Mutating a nanobody against a Skunavirus putative HNH endonuclease

The starting design was a nanobody that could not be placed with confidence anywhere on its target, a putative HNH endonuclease from Skunavirus.

Target sequence: MKYIKFRERYIVSDAGLIWAIKKDGLKLKKQHISPKGYKKTNIDKVPLFVHRIVMEAFKGKSDLTVDHIDGNKLNNSLDNLEYVTIQENIKRAWNNGANGKRRVFKVAFLYNGLFYENKEDIKESYNEKEVKKIKYKEI

Starting nanobody: QLQLVESGGGLVQAGGSMRLSCAASGSITDYFMGWHRQAPGKQRELVAAITDDVTVYDDSVKGRFTISRDNTKNTVYLQMNSLKVEDTAVYYCARFDSPTGDTFAYWGQGTQVTVSS

Here is the predicted structure of the unmutated complex.
Amino acid sequence: MKYIKFRERYIVSDAGLIWAIKKDGLKLKKQHISPKGYKKTNIDKVPLFVHRIVMEAFKGKSDLTVDHIDGNKLNNSLDNLEYVTIQENIKRAWNNGANGKRRVFKVAFLYNGLFYENKEDIKESYNEKEVKKIKYKEI
Amino acid sequence: QLQLVESGGGLVQAGGSMRLSCAASGSITDYFMGWHRQAPGKQRELVAAITDDVTVYDDSVKGRFTISRDNTKNTVYLQMNSLKVEDTAVYYCARFDSPTGDTFAYWGQGTQVTVSS
Repeated sequence: MKYIKFRERYIVSDAGLIWAIKKDGLKLKKQHISPKGYKKTNIDKVPLFVHRIVMEAFKGKSDLTVDHIDGNKLNNSLDNLEYVTIQENIKRAWNNGANGKRRVFKVAFLYNGLFYENKEDIKESYNEKEVKKIKYKEI
Repeated sequence: QLQLVESGGGLVQAGGSMRLSCAASGSITDYFMGWHRQAPGKQRELVAAITDDVTVYDDSVKGRFTISRDNTKNTVYLQMNSLKVEDTAVYYCARFDSPTGDTFAYWGQGTQVTVSS
């Protein structure tokens, strides 16, 4: 198991565990499950996603989306996490075929093999009838 | 039952150096190992902790103390330099039992360190 120091007062493992460095010892941080099924914990009194803590600690900060490779949102092992582009994120959700239920989901537009969050993001002239509206769940 | 035995404590003058050892009766590989200290009338406090890849220090000892380990000997060391009177305490070695259980540790019996001015 690998460990790294995080933001002065914390230790993060590549298994997704987090300790606070306290005066009286190392304290394993409790992790709560958000309504969307992601693990969170407080870092300096700010609730953060555990998958983002692990990725920031071992891979550096990024604006990219963090994907759970096995699809298990509770598995925050470093080997199960990767930074992905919005294109790859939508493409994976679409290919899995499970997205389209009448619950909380996002909308994107498929045109010429690419996914867009808004039609305005299509930088070329386009045929409206060739744009497919798709529904997907965030990963 | 895992046993931890501290050694190397004693009397030293301020500015001096001392090396503590902690011999474990079992493996220390993949465990958090730590040194804590307790001064008279004070709470036990973390001094330093080590894994295979990471070391952490209390701010009061940074730059003066160095924690190290030898997994082949199941031994943890604390090199203490530039000792101050306020470093006077009983020093305890600890192994934290599991990465998933932060409230359970094996403790040694402690070794006295006394720093005189």

All structures and mutation effects were inferred from computed predictions, not measured. Residues are numbered sequentially along each chain, without an antibody scheme.

1. On a quick pass, V54L in CDR2 seemed neutral for predicted binding. Val54 had no reliable position on the target, whereas Leu54 rested against the target's Lys5 and Ile11. The longer hydrophobic side chain brought no clear advantage, so the starting design remained the current lead.

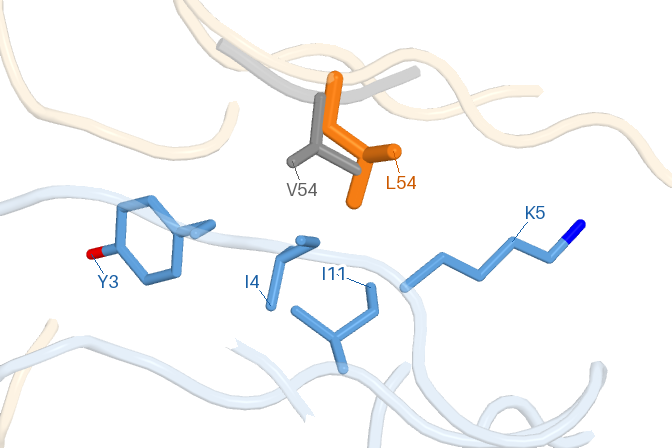
V54L, with the old side chain in gray, the new one in orange, and target residues Tyr3, Ile4, Lys5 and Ile11 in blue. The close-ups each come from a single predicted structure, whose polar contacts are dashed; some don't hold up in repeat predictions, and the text doesn't count them.

2. Consider D30N in CDR1, which improved predicted binding. The nanobody now adopted a defined pose, yet Asn30 made no consistent contact with the target. The mutation removed a negative charge with little change in shape, but the contacts did not explain the gain. This design became the current lead.

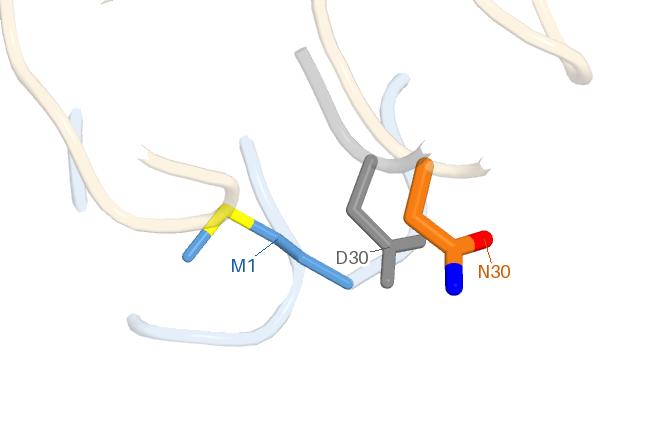
D30N beside the target's Met1.

3. Under D53W, modelled binding was far worse. In the current lead, Asp53 of CDR2 lay against the target's Lys2 and Tyr3 and hydrogen-bonded to the Tyr3 backbone. With tryptophan, no dependable pose emerged. The bulky ring probably suited this site less well than a short polar group, and Asp53 was kept.

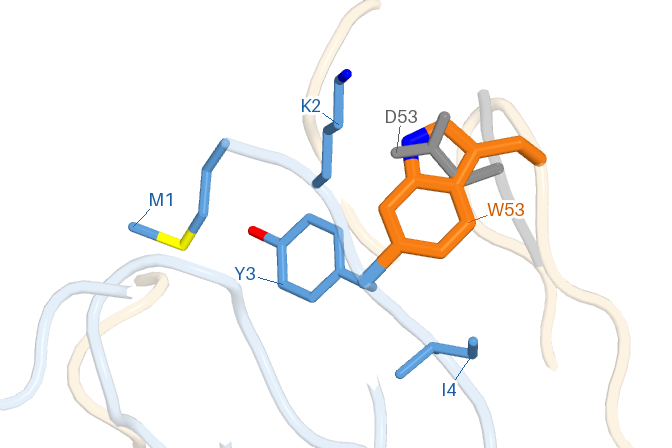
D53W with target residues Met1, Lys2, Tyr3 and Ile4.

4. A first look at V56Y suggested a large loss of predicted binding. Val56 in CDR2 had nestled against the target's Ile11 and Ile21, but the tyrosine design could not be positioned reliably. A large ring with a polar tip may have fitted poorly against these aliphatic side chains. The mutation was discarded.

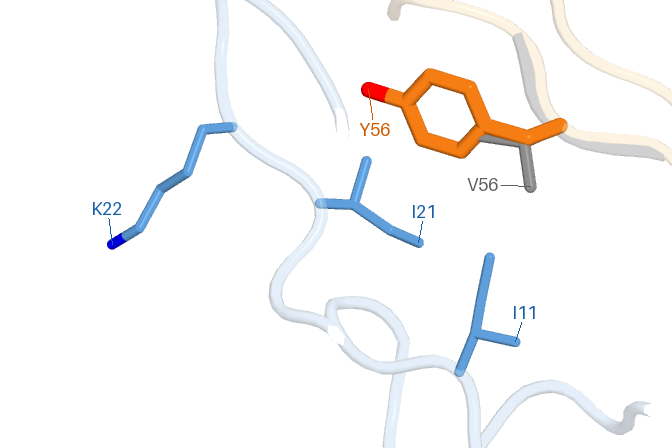
V56Y laid onto the earlier design's pose, near target residues Ile11, Ile21 and Lys22.

5. Take D53G, which worsened computed binding. Glycine removed the side chain that had sat beside the target's Lys2 and Tyr3, and the pose became uncertain. Bulk alone therefore could not account for this position's sensitivity. Aspartate seemed to contribute something of its own, perhaps through polar contact or loop shape, and it stayed.

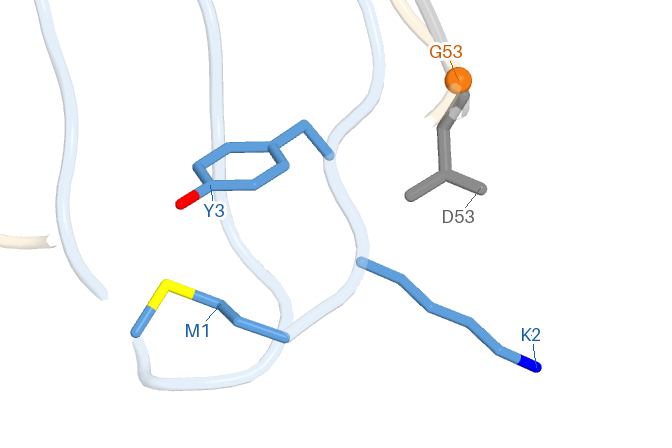
D53G next to the target's Met1, Lys2 and Tyr3.

6. With G101F, predicted binding fell sharply. Gly101 in CDR3 had only grazed the target's Trp19, and adding an aromatic ring left the nanobody without a settled placement. Glycine permits tight turns and close backbone approaches, either of which the loop may have needed. The current lead was unchanged.

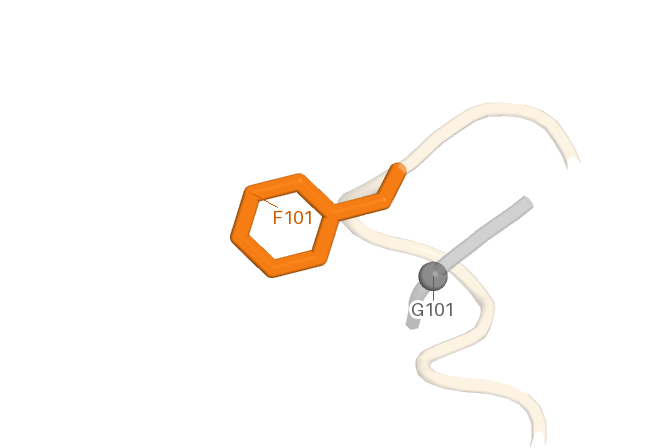
G101F superimposed on the earlier design's pose, with no target residue near enough to draw.

7. A quick assessment of G101V pointed to much weaker modelled binding. The light contact between the binder's Gly101 and the target's Trp19 gave way to an unresolved pose. Since valine is considerably smaller than phenylalanine, the two results suggested little tolerance for a side chain here. Glycine was retained.

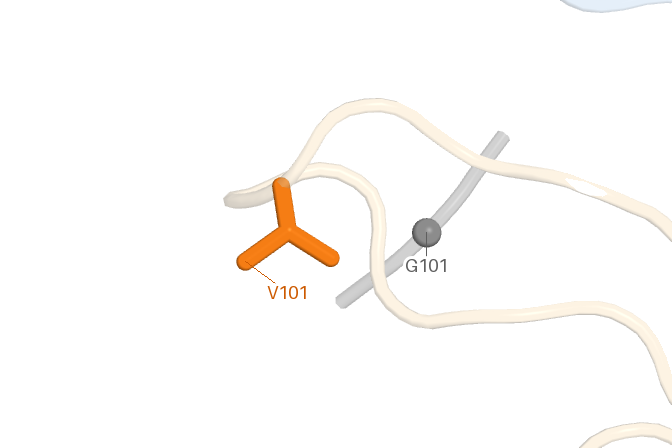
G101V placed on the earlier design's pose, with no target residue in drawing range.

8. Consider D102I, which reduced predicted binding. Asp102 in CDR3 had leaned on the target's Leu28, while the isoleucine design found no convincing orientation. A neighboring leucine did not guarantee that a hydrophobic replacement would help, possibly because aspartate's charge or backbone preferences mattered more. The mutation was dropped.

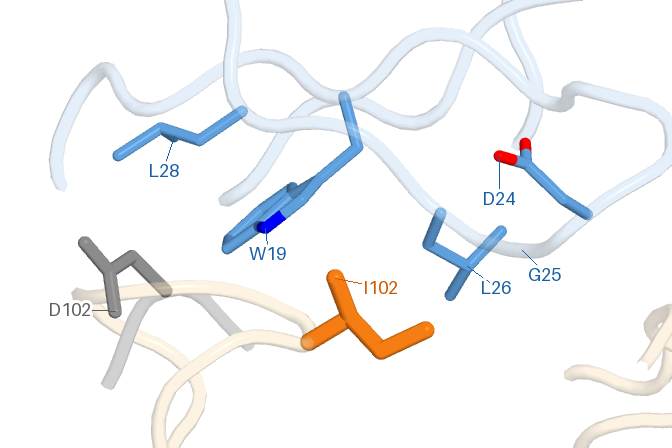
D102I overlaid on the earlier design's pose, with target residues Trp19, Asp24, Gly25, Leu26 and Leu28.

9. Under T51F, binding was predicted to be far weaker. Thr51 in CDR2 had touched the target's Tyr3, but phenylalanine produced no trustworthy complex. Aromatic rings can pair favorably when they have room, and this one was probably too large for the space. The current lead stood.

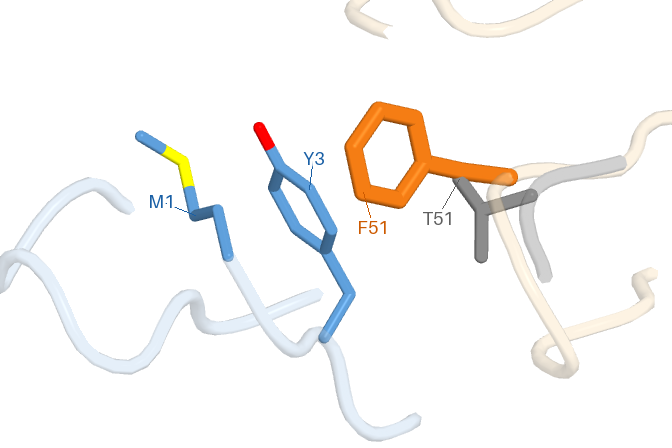
T51F alongside the target's Met1 and Tyr3.

10. At first pass, V54I left computed binding about the same. Val54 had contacted the target's Tyr3 and Lys5. Ile54 kept Tyr3 and exchanged Lys5 for Ile11, while the binder's Leu46 gained a contact with the target's Leu26. As with leucine, the position seemed to accept a slightly larger aliphatic group without benefit, so valine stayed.

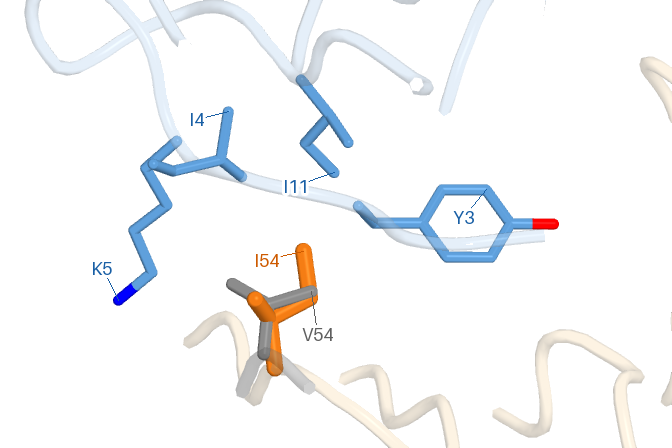
V54I among target residues Tyr3, Ile4, Lys5 and Ile11.

11. Take F32A, which greatly weakened modelled binding. Phe32 in CDR1 had spanned the target's Tyr3, Ile11 and Leu26, and the alanine design had no well-defined pose. A methyl group presumably could not cover the hydrophobic surface that the ring had bridged. Phe32 was kept.

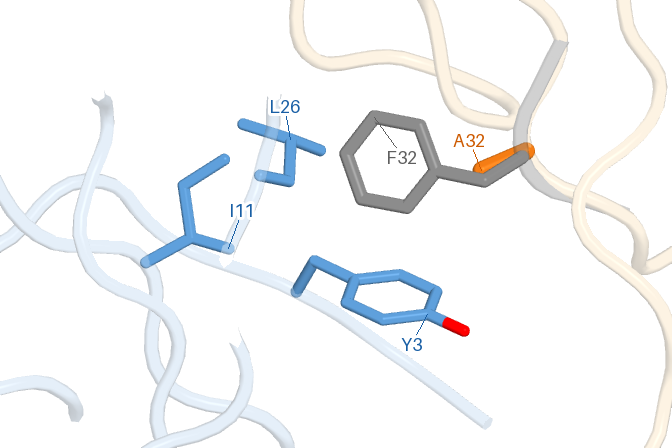
F32A set onto the earlier design's pose, facing the target's Tyr3, Ile11 and Leu26.

12. With D53H, predicted binding was worse. Asp53's packing against the target's Lys2 and Tyr3, and its hydrogen bond to the Tyr3 backbone, gave way to an uncertain arrangement. Histidine can also form hydrogen bonds, but its different shape and charge apparently made it a poor substitute. It was not adopted.

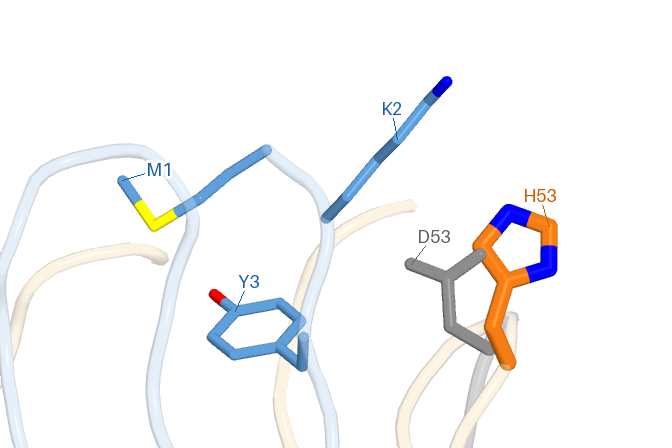
D53H near target residues Met1, Lys2 and Tyr3.

13. A brief look at F96A indicated a decline in computed binding. Phe96 in CDR3 had pressed against the target's Trp19 and Leu26, and without its ring the nanobody's placement was doubtful. As at position 32, lost hydrophobic packing was the likely cause, and the phenylalanine remained.

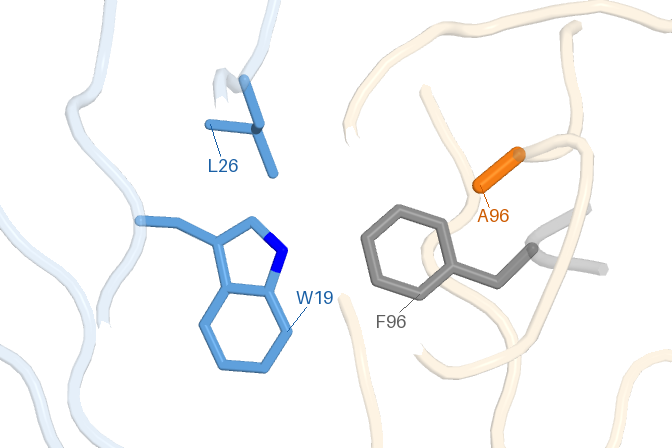
F96A opposite the target's Trp19 and Leu26.

14. Consider V56L, which made predicted binding far worse. Valine had fitted against the target's Ile11 and Ile21, but even this conservative change left no reliable pose. Together with the tyrosine result, it suggested that valine's compact shape mattered and that hydrophobicity alone was insufficient. Val56 was retained.

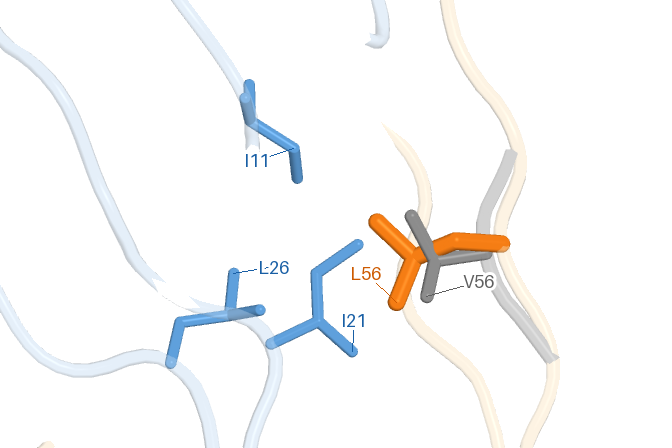
V56L laid over the earlier design's pose, with target residues Ile11, Ile21 and Leu26.

15. Under D53Y, modelled binding dropped steeply. Where Asp53 had engaged the target's Lys2 and Tyr3, tyrosine gave no clear binding geometry, and it was rejected. All four replacements here had fared poorly, the two largest most of all, which implied a preference for aspartate and an added penalty for bulk.

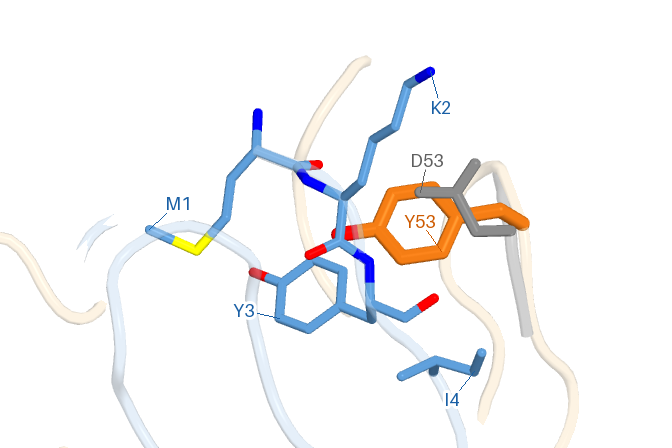
D53Y superimposed on the earlier design's pose, beside the target's Met1, Lys2, Tyr3 and Ile4.

16. On a quick pass, T51I seemed to help predicted binding. Ile51 lay against the target's Tyr3, as threonine had. Isoleucine keeps threonine's beta branching while adding nonpolar surface, which may have suited the ring without phenylalanine's bulk. The gain came despite the loss of hydrogen bonds to the target's Tyr3 from the binder's Asp53 and Pro99 backbone, and of the contact between the binder's Thr100 and the target's Met1. The current lead became D30N+T51I.

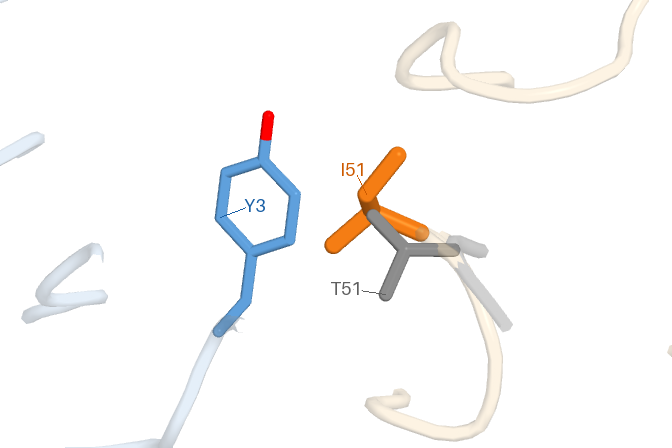
T51I with the target's Tyr3.

17. Take F32L, which severely reduced computed binding. In the current lead, Phe32 reached the target's Tyr3, Ile11, Trp19 and Leu26, whereas the leucine design could not be placed with assurance. Neither alanine nor leucine had stood in for phenylalanine, so its broad, flat ring was probably needed. The mutation was set aside.

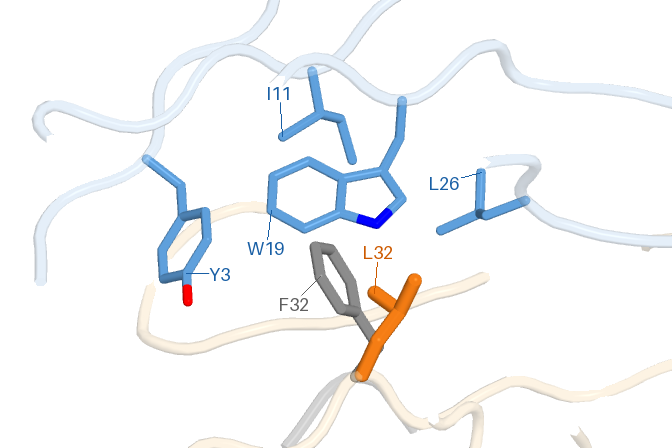
F32L amid target residues Tyr3, Ile11, Trp19 and Leu26.

18. With D52P, predicted binding was far better. Asp52 in CDR2 had only brushed the target's Met1 and Tyr3, while Pro52 packed against Tyr3. The binder's Asp53 regained its contact with Tyr3 and its hydrogen bond to that residue's backbone. The target's Ile11 now met the binder's Ile51 instead of Phe32, and the binder's Thr55 lost a backbone hydrogen bond to the target's Lys5. Proline may have stiffened the loop in a favorable shape while offering a nonpolar surface. The mutation was carried forward.

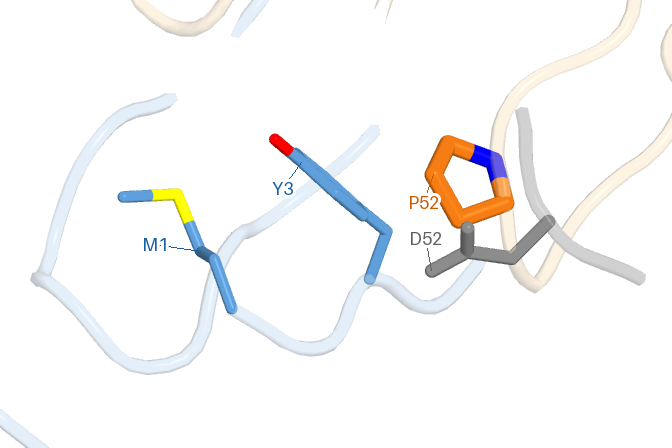
D52P near the target's Met1 and Tyr3.

The best design overall was D30N+T51I+D52P. Its predicted binding was far better than that of the starting nanobody, although the modelled interface was only moderately confident.

Final nanobody: QLQLVESGGGLVQAGGSMRLSCAASGSITNYFMGWHRQAPGKQRELVAAIIPDVTVYDDSVKGRFTISRDNTKNTVYLQMNSLKVEDTAVYYCARFDSPTGDTFAYWGQGTQVTVSS

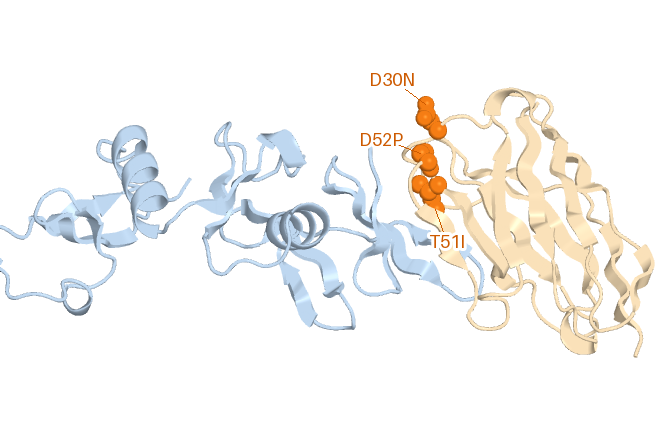
The whole final complex, with the target in pale blue, the binder in pale orange, and the side chains changed by D30N+T51I+D52P as orange spheres.

The predictions favored a binder that covered the hydrophobic strand surface formed by the target's Tyr3, Ile11, Trp19, Ile21 and Leu26. On the binder, this meant aromatic rings at Phe32 and Phe96, a compact Val56, and a CDR2 that met the target's Tyr3 with branched, nonpolar Ile51, rigid Pro52 and short, hydrogen-bonding Asp53. Position 54 accepted valine, leucine or isoleucine, and neutral Asn30 was preferred to aspartate despite lacking a steady contact.

Polar contacts bordered this surface in the final model. In CDR3, Gly101, Asp102 and Thr103 hydrogen-bonded to the target's Trp19, Leu28 and Leu26, respectively, and Asp102 formed a salt bridge with the target's Lys27. The binder's framework residues His36 and Leu46, which were never varied, hydrogen-bonded to the target backbone at Asp24 and Lys23.

The predictions argued against shrinking the binder's Phe32 or Phe96, enlarging Val56 or Gly101, replacing Asp53, making Asp102 hydrophobic, or putting an aromatic ring at position 51. They favored modest nonpolar additions around the target's Tyr3, with the binder's aromatic contacts preserved.